# Fitting an antibody to an acyl carrier protein

One glutamate stands out on the acyl carrier protein of *Streptomyces*: it sits near the end of a helix, where both chains of the starting antibody Fv reach it. All structures here are modelled, and every verdict on binding is a prediction drawn from them rather than a measurement.

Target: MTVPTVPTREEIVAQLAEILHEVAGVVPAEVTEEKSLVEELDVDSLAMAEVIVVAEERFGIELPEEEMKDMRTVLDIVIRVEKRAAS

Starting antibody: VH: QVQLVQSGAEVKKPGASVKVSCKASGYTFTRSNINWVRQAPGQGLEWMGWINLFLGITNYAQKVQGRVTMTADTSTSTAYMDLRSLRSDDTAVYYCARTNFFSESPLSGRMDVWGQGTTVTVSS VL: DIVMTQTPLSLSVTPGQPASISCKSSQSLFYIPGISKLYWYLQKPGQPPQLLIYEASNRFSGVPDRFSGSGSGTDFTLKISRVEAEDVGIYYCMQRRRLRSTFGQGTKVEIK

Predicted starting complex, target first:
């Protein structure tokens, strides 16, 4: 019994866009992997913490607090999700 | 109607394995997590772990780490819990419970829908 | 592992009287400021558990308003303002601060 498909990067970005919308009011269509969370998507520091907590549950992965400074763009989160999905 | 329906009771000997199924209906299976919780006779609830159905990633309780495998089949909307190297103290009712992404709070950790339970008896 | 400790472990209540159950965690359940990842469940006799309270103080859909949750950080309370016969069962607190959950030992509530 296996999960039938590993999600594509596009599917991960889409899920993250839903999270950003629910938590921070970001317009999902504006979310692309190269976008800066703070500077371009206007996610403030409190909303960022909420995004990380929701993302941990929705992706089933750990996103350590000490790595938050390294999660500047949407891609930075996506890479971490992909790394955990591959292990 | 949202529903989780589990497989029937099992009787096993020490050292065997058991695989309990949990079939979901009435909602989007892959937009949820499935938790497994057990309850030994006369005892409290013990969380065993969960599977994330978007990525298939699992998180297990330390006590069962190494003996449990949680899987799912998205084509049948069914989650599975496989517990190996059974001991008499694994005798319990085993529940599945969902965490749904489509809730009023995005900060989900709640188990809002539970299966009916599956009794597993381990005896020599 | 975060240890959840409930008191009392058993409670016998006259119908219509209040009941109060304490739950304490071995470490803070804050992860986001102001939100405690603490949940209350009721297991009625012969039934699976059912969700009552999420995030310390929010009543789940369909839960009567005589149930209320309070507390934050490490100390939490479930109150039943007036216990009814249908409230009999075992009450559990549960934490989900991160990706792993732990339950308290349970509090059995009976009508005397």
């Amino acid at each position: 019994m296996t999960v039938p498909t590993v999600p594509t990067r596009e599917e991960i970005v889409a899920q993250l866009a839903e999270i950003l919308h629910e938590v921070a009011g970001v317009v999902p269509a504006e979310v692309t992997e190269e976008k800066s969370l703070v500077e371009e998507l206007d996610v403030d520091s409190l909303a960022m913490a909420e995004v990380i907590v929701v993302a941990e549950e929705r992706f089933g992965i750990e996103l350590p607090e000490e790595e938050m400074k390294d999660m500047r763009t949407v891609l930075d989160i996506v890479i971490r999700v992909e790394k955990r999905a591959a292990s | 109607q949202v529903q989780l329906v589990q497989s029937g009771a099992e009787v096993k000997k020490p050292g065997a394995s058991v695989k309990v199924s949990c079939k979901a209906s009435g909602y989007t299976f892959t937009r949820s997590n499935i938790n497994w919780v057990r309850q030994a006779p006369g005892q409290g609830l013990e969380w065993m772990g969960w599977i994330n159905l978007f990525l298939g990633i699992t998180n297990y309780a330390q006590k069962v780490q190494g003996r449990v495998t949680m899987t799912a089949d998205t084509s049948t909307s069914t989650a599975y819990m496989d517990l190996r190297s059974l001991r008499s103290d694994d005798t319990a009712v085993y529940y599945c419970a969902r965490t749904n992404f489509f809730s009023e709070s995005p900060l989900s950790g709640r188990m809002d829908v539970w299966g009916q339970g599956t009794t597993v008896t381990v005896s020599s | 592992d975060i240890v959840m400790t409930q008191t009392p472990l058993s409670l016998s209540v006259t119908p219509g009287q209040p009941a109060s159950i304490s739950c304490k965690s071995s470490q803070s359940l804050f992860y986001i400021p102001g939100i405690s990842k603490l949940y209350w469940y009721l297991q009625k006799p012969g039934q699976p558990p059912q969700l009552l309270i999420y995030e310390a103080s929010n009543r789940f859909s369909g839960v009567p308003d005589r149930f209320s949750g309070s507390g934050s950080g490490t100390d939490f309370t479930l109150k039943i303002s007036r216990v009814e016969a249908e409230d009999v069962g075992i009450y559990y607190c549960m934490q989900r601060r991160r990706l792993r959950s732990t339950f308290g030992q349970g509090t059995k509530v009976e009508i005397k």

HC and LC mark the antibody's heavy and light chains, each numbered sequentially. The glutamate is target Glu57, which hydrogen-bonds with HC Asn33, lies against HC Trp50 and forms a salt bridge with LC Arg96. Each candidate is built from and compared with the parent sequence, the best design so far.

## Candidate 1

With HC G56L and LC R96Y in place, the binder is predicted to underperform the parent sequence. HC Gly56, in CDR-H2, only grazes target Val3, whereas LC Arg96, in CDR-L3, pairs with target Glu57. Tyrosine cannot replace that positive charge, a plausible cost, although the new complex is too uncertain to confirm it. Neither swap is kept.

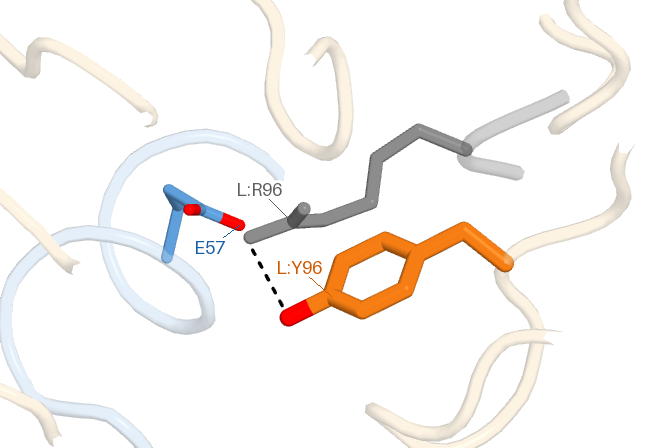
LC R96Y beside target Glu57, with the old side chain gray, the new one orange and the target blue. Throughout, dashed lines are the polar contacts of just the one model drawn; the description keeps to bonds found in a majority of the models.

## Candidate 2

The variant with HC P106G and LC Y31W has about the same computed affinity as the parent sequence. In CDR-H3, HC Pro106 rests on target Val23, while glycine merely brushes target Val54. In CDR-L1, the larger tryptophan keeps tyrosine's contact with target Val53 and extends to target Ile52, Glu65 and Met68. A gain may offset a loss, or both swaps may be neutral. The parent sequence stays.

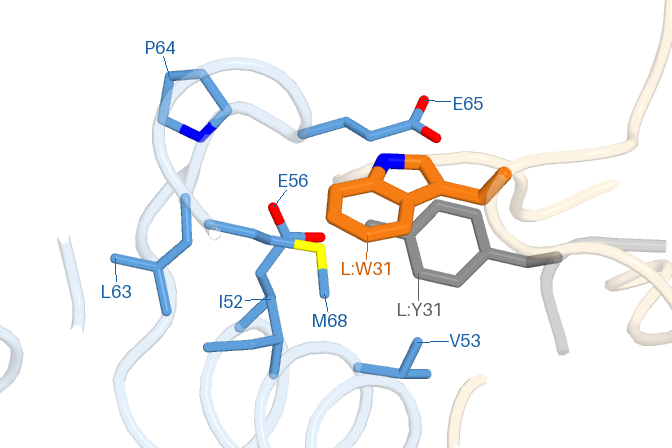
LC Y31W among target residues including Ile52, Val53, Glu65 and Met68.

## Candidate 3

The swaps are HC N33V and LC L99Y, and predicted affinity falls sharply. HC Asn33, in CDR-H1, hydrogen-bonds to the side chain and backbone of target Glu57, which valine's side chain cannot do. LC Leu99, in CDR-L3, fits against target Glu56, Ile61 and Glu62, where tyrosine may be too bulky. No reliable structure emerges to separate these explanations, and both swaps are dropped.

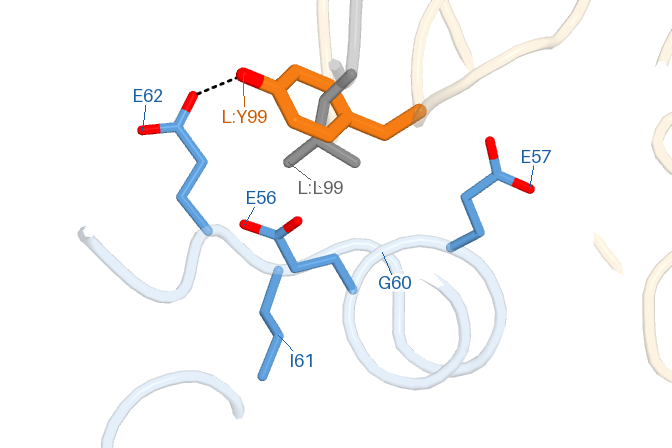
LC L99Y beside target Glu56, Glu57, Gly60, Ile61 and Glu62.

## Candidate 4

Carrying HC N52Y and HC P106A, the binder is expected to fall far short of the parent sequence. HC Asn52, in CDR-H2, hydrogen-bonds to the backbone of target Glu57 and Arg58 and nestles against target Phe59 and Gly60. An aromatic ring may not fit so close to the helix end. Alanine could also weaken the proline's contact with target Val23, but the new arrangement is unresolved. The parent sequence stands.

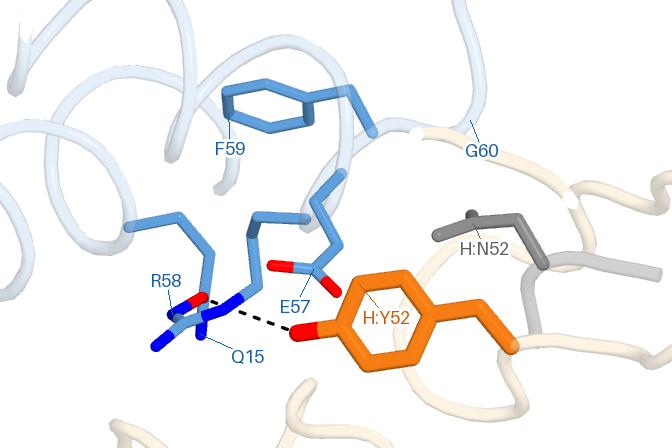
HC N52Y with target Gln15 and Glu57 through Gly60.

## Candidate 5

For HC N52Y with HC F101I, modelled affinity is far lower than that of the parent sequence. HC Phe101, in CDR-H3, leans on target Arg58 and hydrogen-bonds to it through its own backbone. Isoleucine could keep that bond but lacks the flat ring. The new contacts cannot be trusted, though the recurrence of HC Tyr52 makes it a suspect. Both swaps are discarded.

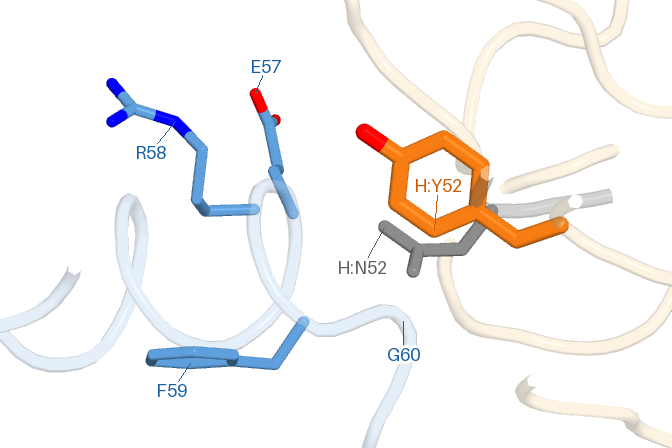
HC N52Y beside target Glu57, Arg58, Phe59 and Gly60.

## Candidate 6

Here HC N52Y comes with HC N59T, and predicted affinity worsens greatly. HC Asn59, in CDR-H2, has only a glancing contact with target Gly60 to lose, and again the complex cannot be placed with confidence. HC N52Y is never tested alone, but large losses with three different partners suggest that this position needs a small, polar side chain. The parent sequence is unchanged.

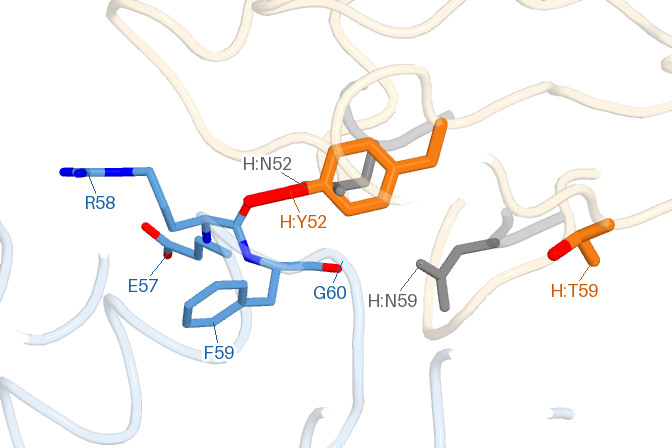
HC N52Y and HC N59T around target Glu57 through Gly60.

## Candidate 7

With HC N33R and LC R98K, the antibody is predicted to bind much more weakly than the parent sequence. Arginine might seem a natural partner for target Glu57, but it is far longer than the asparagine already bonded there. In CDR-L3, LC Arg98 forms a salt bridge with target Glu56, and lysine keeps the charge while changing its reach. Without a dependable structure, either could be responsible, and neither is kept.

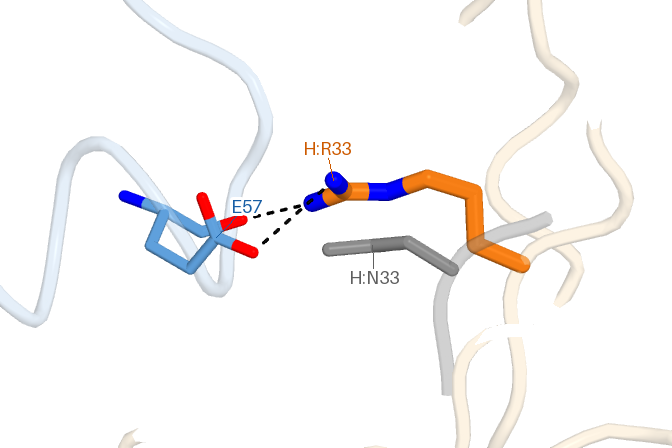
HC N33R next to target Glu57.

## Candidate 8

The variant combining LC Y31W and LC L99V has lower computed affinity than the parent sequence. Its contacts are uncertain. Tryptophan, replacing the tyrosine on target Val53, is tolerated in candidate 2, so suspicion leans toward valine. It is hydrophobic like leucine but may be too short to reach target Glu56, Ile61 and Glu62. The pair is set aside.

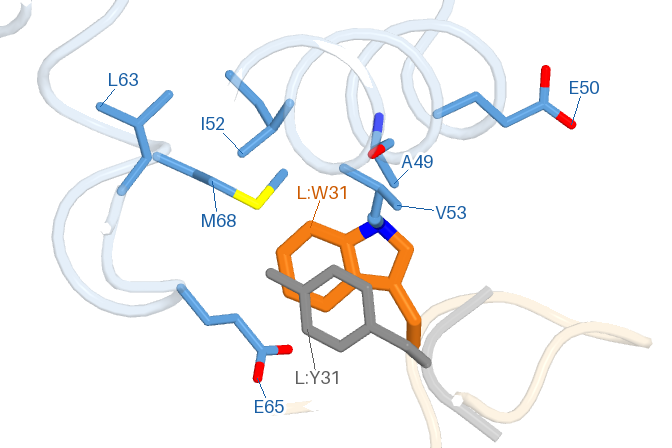
LC Y31W among target residues including Ala49, Ile52, Val53 and Met68.

## Candidate 9

The swaps are HC N33S and HC F101Y, and predicted affinity is roughly maintained. Serine loses asparagine's hydrogen bonds to target Glu57. Tyrosine gains one to that glutamate and still lies against target Arg58, though the backbone bond goes. One loop may therefore be covering for another.

Elsewhere, HC Phe54 trades target Pro7 for Arg58, HC Asn52 loses its packing against target Phe59 and Gly60, and HC Thr74 and Ser75 bond to the backbone of target Met1. The parent sequence stays.

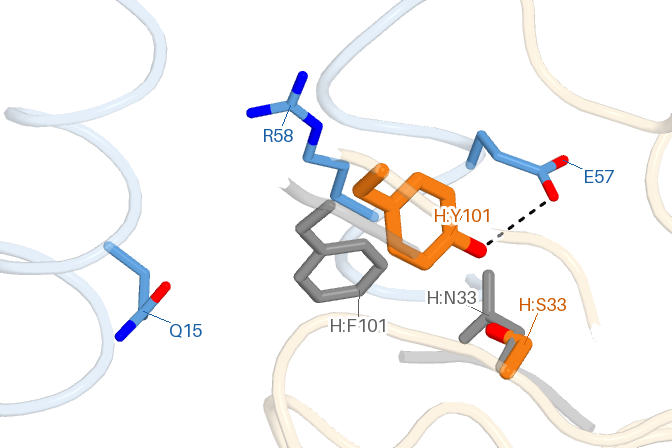
HC F101Y and HC N33S with target Gln15, Glu57 and Arg58.

## Candidate 10

With HC T99K and LC I32N in place, the binder is expected to trail the parent sequence by a wide margin. HC Thr99, in CDR-H3, scarcely reaches target Glu57, and lysine may lack room there despite its complementary charge. LC Ile32, in CDR-L1, covers target Glu50 and Val53, packing that polar asparagine could weaken. The model settles on no clear arrangement to test either idea, and both swaps are dropped.

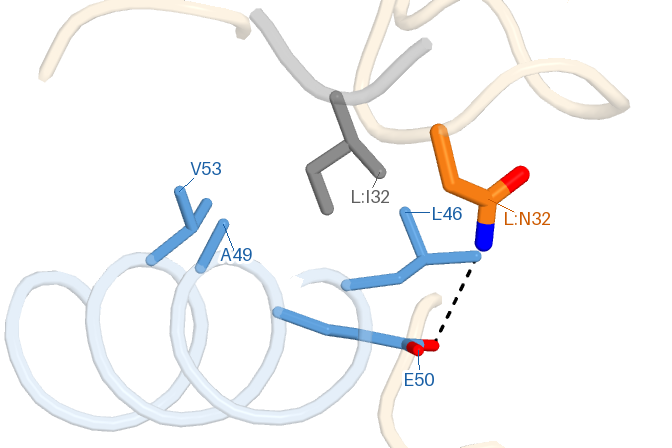
LC I32N beside target Leu46, Ala49, Glu50 and Val53.

## Candidate 11

For HC G56L with LC F30L, modelled affinity is higher than that of the parent sequence. The local contacts do not explain why: HC position 56 goes from grazing target Val3 to grazing target Pro4, and LC position 30, in CDR-L1, makes no lasting contact either way.

The effect may be indirect, since HC Ser103 gains packing and a hydrogen bond with target Glu22, and LC Arg96 adds packing against target Glu57. The result also points to LC R96Y as the likelier liability in candidate 1. Both swaps enter the parent sequence.

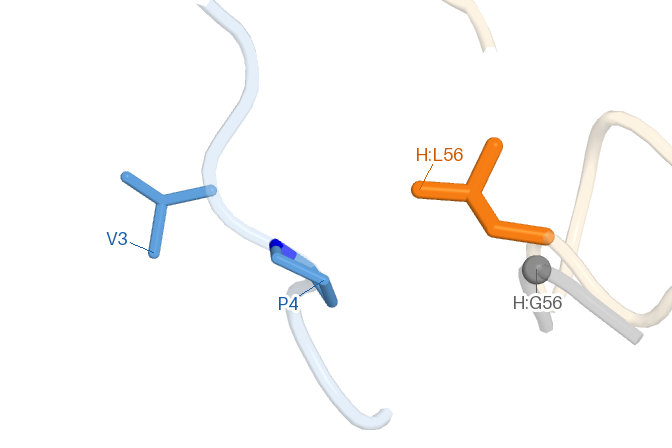
HC G56L near target Val3 and Pro4.

## Candidate 12

The swaps are HC P106M and HC S108R, both in CDR-H3, and predicted affinity drops steeply. In the current parent sequence, HC Pro106 sits on target Val23 and Val54, while HC Ser108 just brushes target Glu57. Two long, flexible side chains may crowd or reshape the loop, though no trustworthy structure shows this. Neither carries forward.

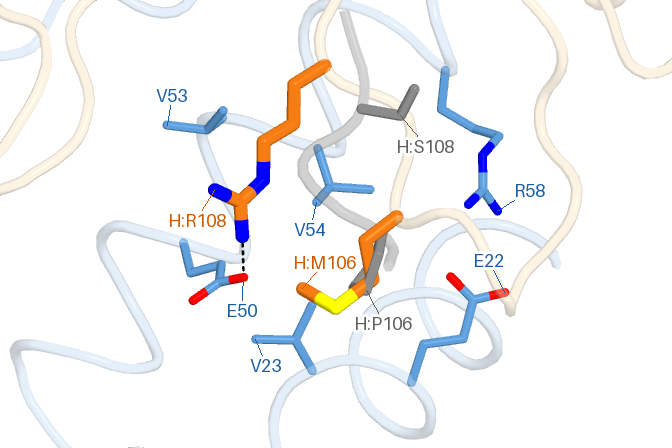
HC P106M and HC S108R among target residues including Glu22, Val23, Val54 and Arg58.

## Candidate 13

Given LC K37R and LC R98K, the antibody is predicted to bind far less well than the parent sequence. In CDR-L1, LC Arg37 turns lysine's faint contact with target Val53 into real packing. LC Lys98, however, loses arginine's salt bridge to target Glu56 and its hydrogen bond to the backbone of target Leu63. HC Phe54 also lets go of target Ile12, and HC Ser103 of target Glu22.

Together with candidate 7, this suggests that arginine's broad, hydrogen-bonding tip matters at LC position 98 beyond its charge. Both swaps are discarded.

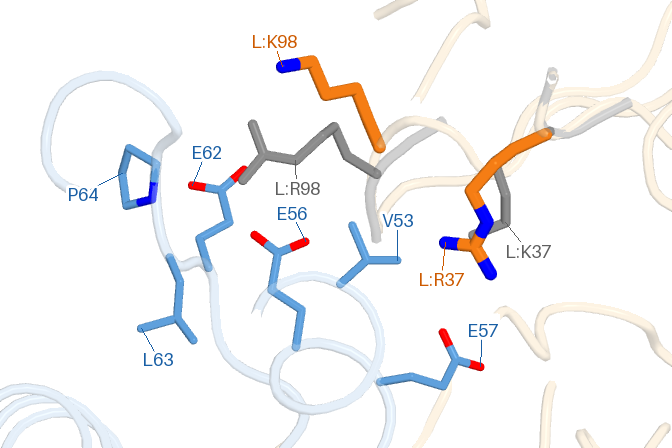
LC R98K and LC K37R with target residues including Val53, Glu56 and Leu63.

## Candidate 14

The variant with HC R31H and LC L99N has much lower computed affinity than the parent sequence. HC Arg31, in CDR-H1, forms a salt bridge with target Glu18 but also lies near the like charge of target Arg58. Mostly neutral histidine would probably remove both attraction and repulsion. Asparagine, meanwhile, gives up leucine's nonpolar surface against target Glu56, Ile61 and Glu62. The new geometry is unclear, so the cause remains open and the parent sequence stands.

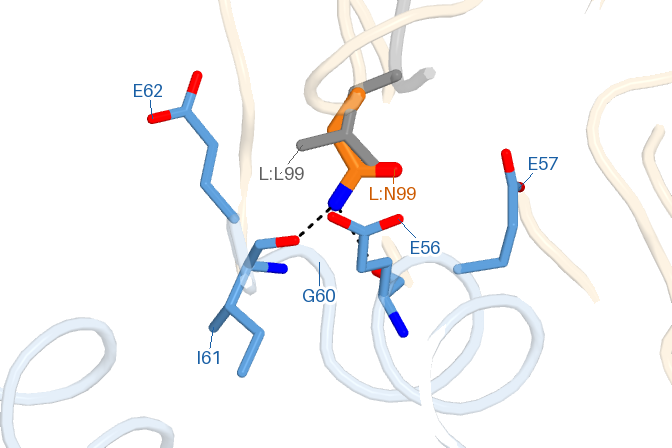
LC L99N beside target Glu56, Glu57, Gly60, Ile61 and Glu62.

## Candidate 15

The swaps are HC I57N and HC T99I, and predicted affinity improves. In CDR-H2, HC Ile57 rests against target Arg84 and Ala85, whereas asparagine hydrogen-bonds to the backbone of target Phe59 and Gly60. Helix ends often expose backbone groups that suit a small amide. Nearby, HC Leu55 gains packing with target Val81 and Ala85 and a backbone bond with target Ala86.

In exchange, HC Trp50 leaves target Glu57, and hydrogen bonds from HC Asn59 to target Gly60 and HC Ser103 to target Glu22 disappear. HC Ile99, like threonine, only skims target Glu57. The contacts make asparagine the likelier contributor, but neither swap is isolated. Both are kept.

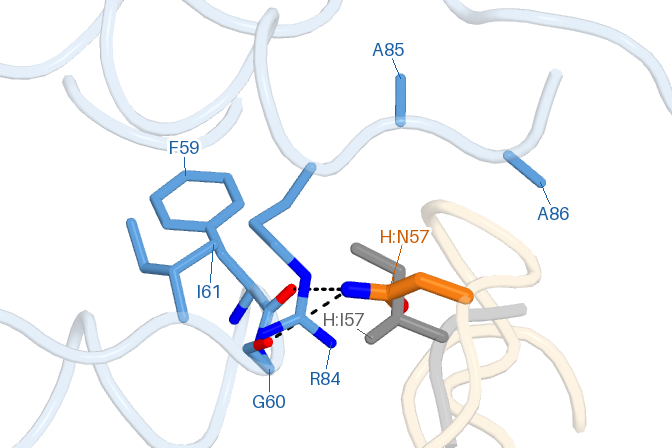
HC I57N among target residues including Phe59, Gly60, Arg84 and Ala85.

## The resulting design

Candidate 15 is the best overall, carrying HC G56L, HC I57N, HC T99I and LC F30L. It is predicted to bind far better than the starting antibody, with moderate confidence in the modelled interface.

Final antibody: VH: QVQLVQSGAEVKKPGASVKVSCKASGYTFTRSNINWVRQAPGQGLEWMGWINLFLLNTNYAQKVQGRVTMTADTSTSTAYMDLRSLRSDDTAVYYCARINFFSESPLSGRMDVWGQGTTVTVSS VL: DIVMTQTPLSLSVTPGQPASISCKSSQSLLYIPGISKLYWYLQKPGQPPQLLIYEASNRFSGVPDRFSGSGSGTDFTLKISRVEAEDVGIYYCMQRRRLRSTFGQGTKVEIK

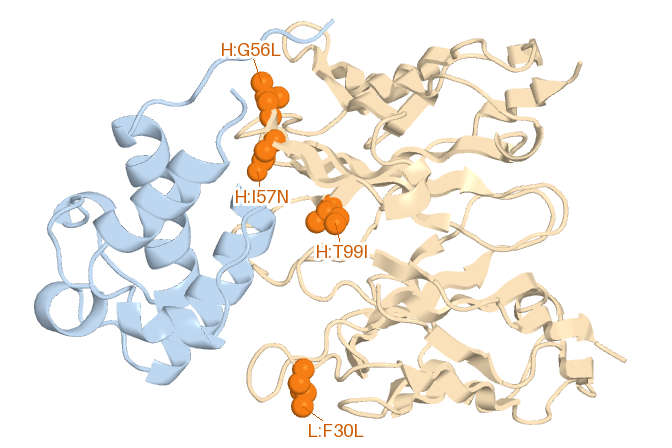
The whole final complex, with the target pale blue, the binder pale orange and side chains that differ from the start as orange spheres.

## What this target wants

The predictions favor small amides where the target's helix ends: asparagines at HC 52 and 57 bond to the backbone of target Arg58 through Gly60. Around them, they favor hydrophobic packing, with HC Phe54 and Leu55 on target Pro7 and Phe59, LC Tyr31 and Ile32 on target Val53, and LC Leu99 beside target Ile61.

For the acidic residues, they favor arginine, with HC Arg31 facing target Glu18 and LC Arg96 facing target Glu57. LC Arg98 also seems worth keeping, although its salt bridge is absent from the final model.

Because every swap is tested in a pair, the cautions are inferences. The predictions disfavor tyrosine at HC 52, lysine at LC 98, and tyrosine, valine or asparagine at LC 99. They also discourage adding long, positive side chains at HC 33, 99 or 108 simply because target Glu57 is near.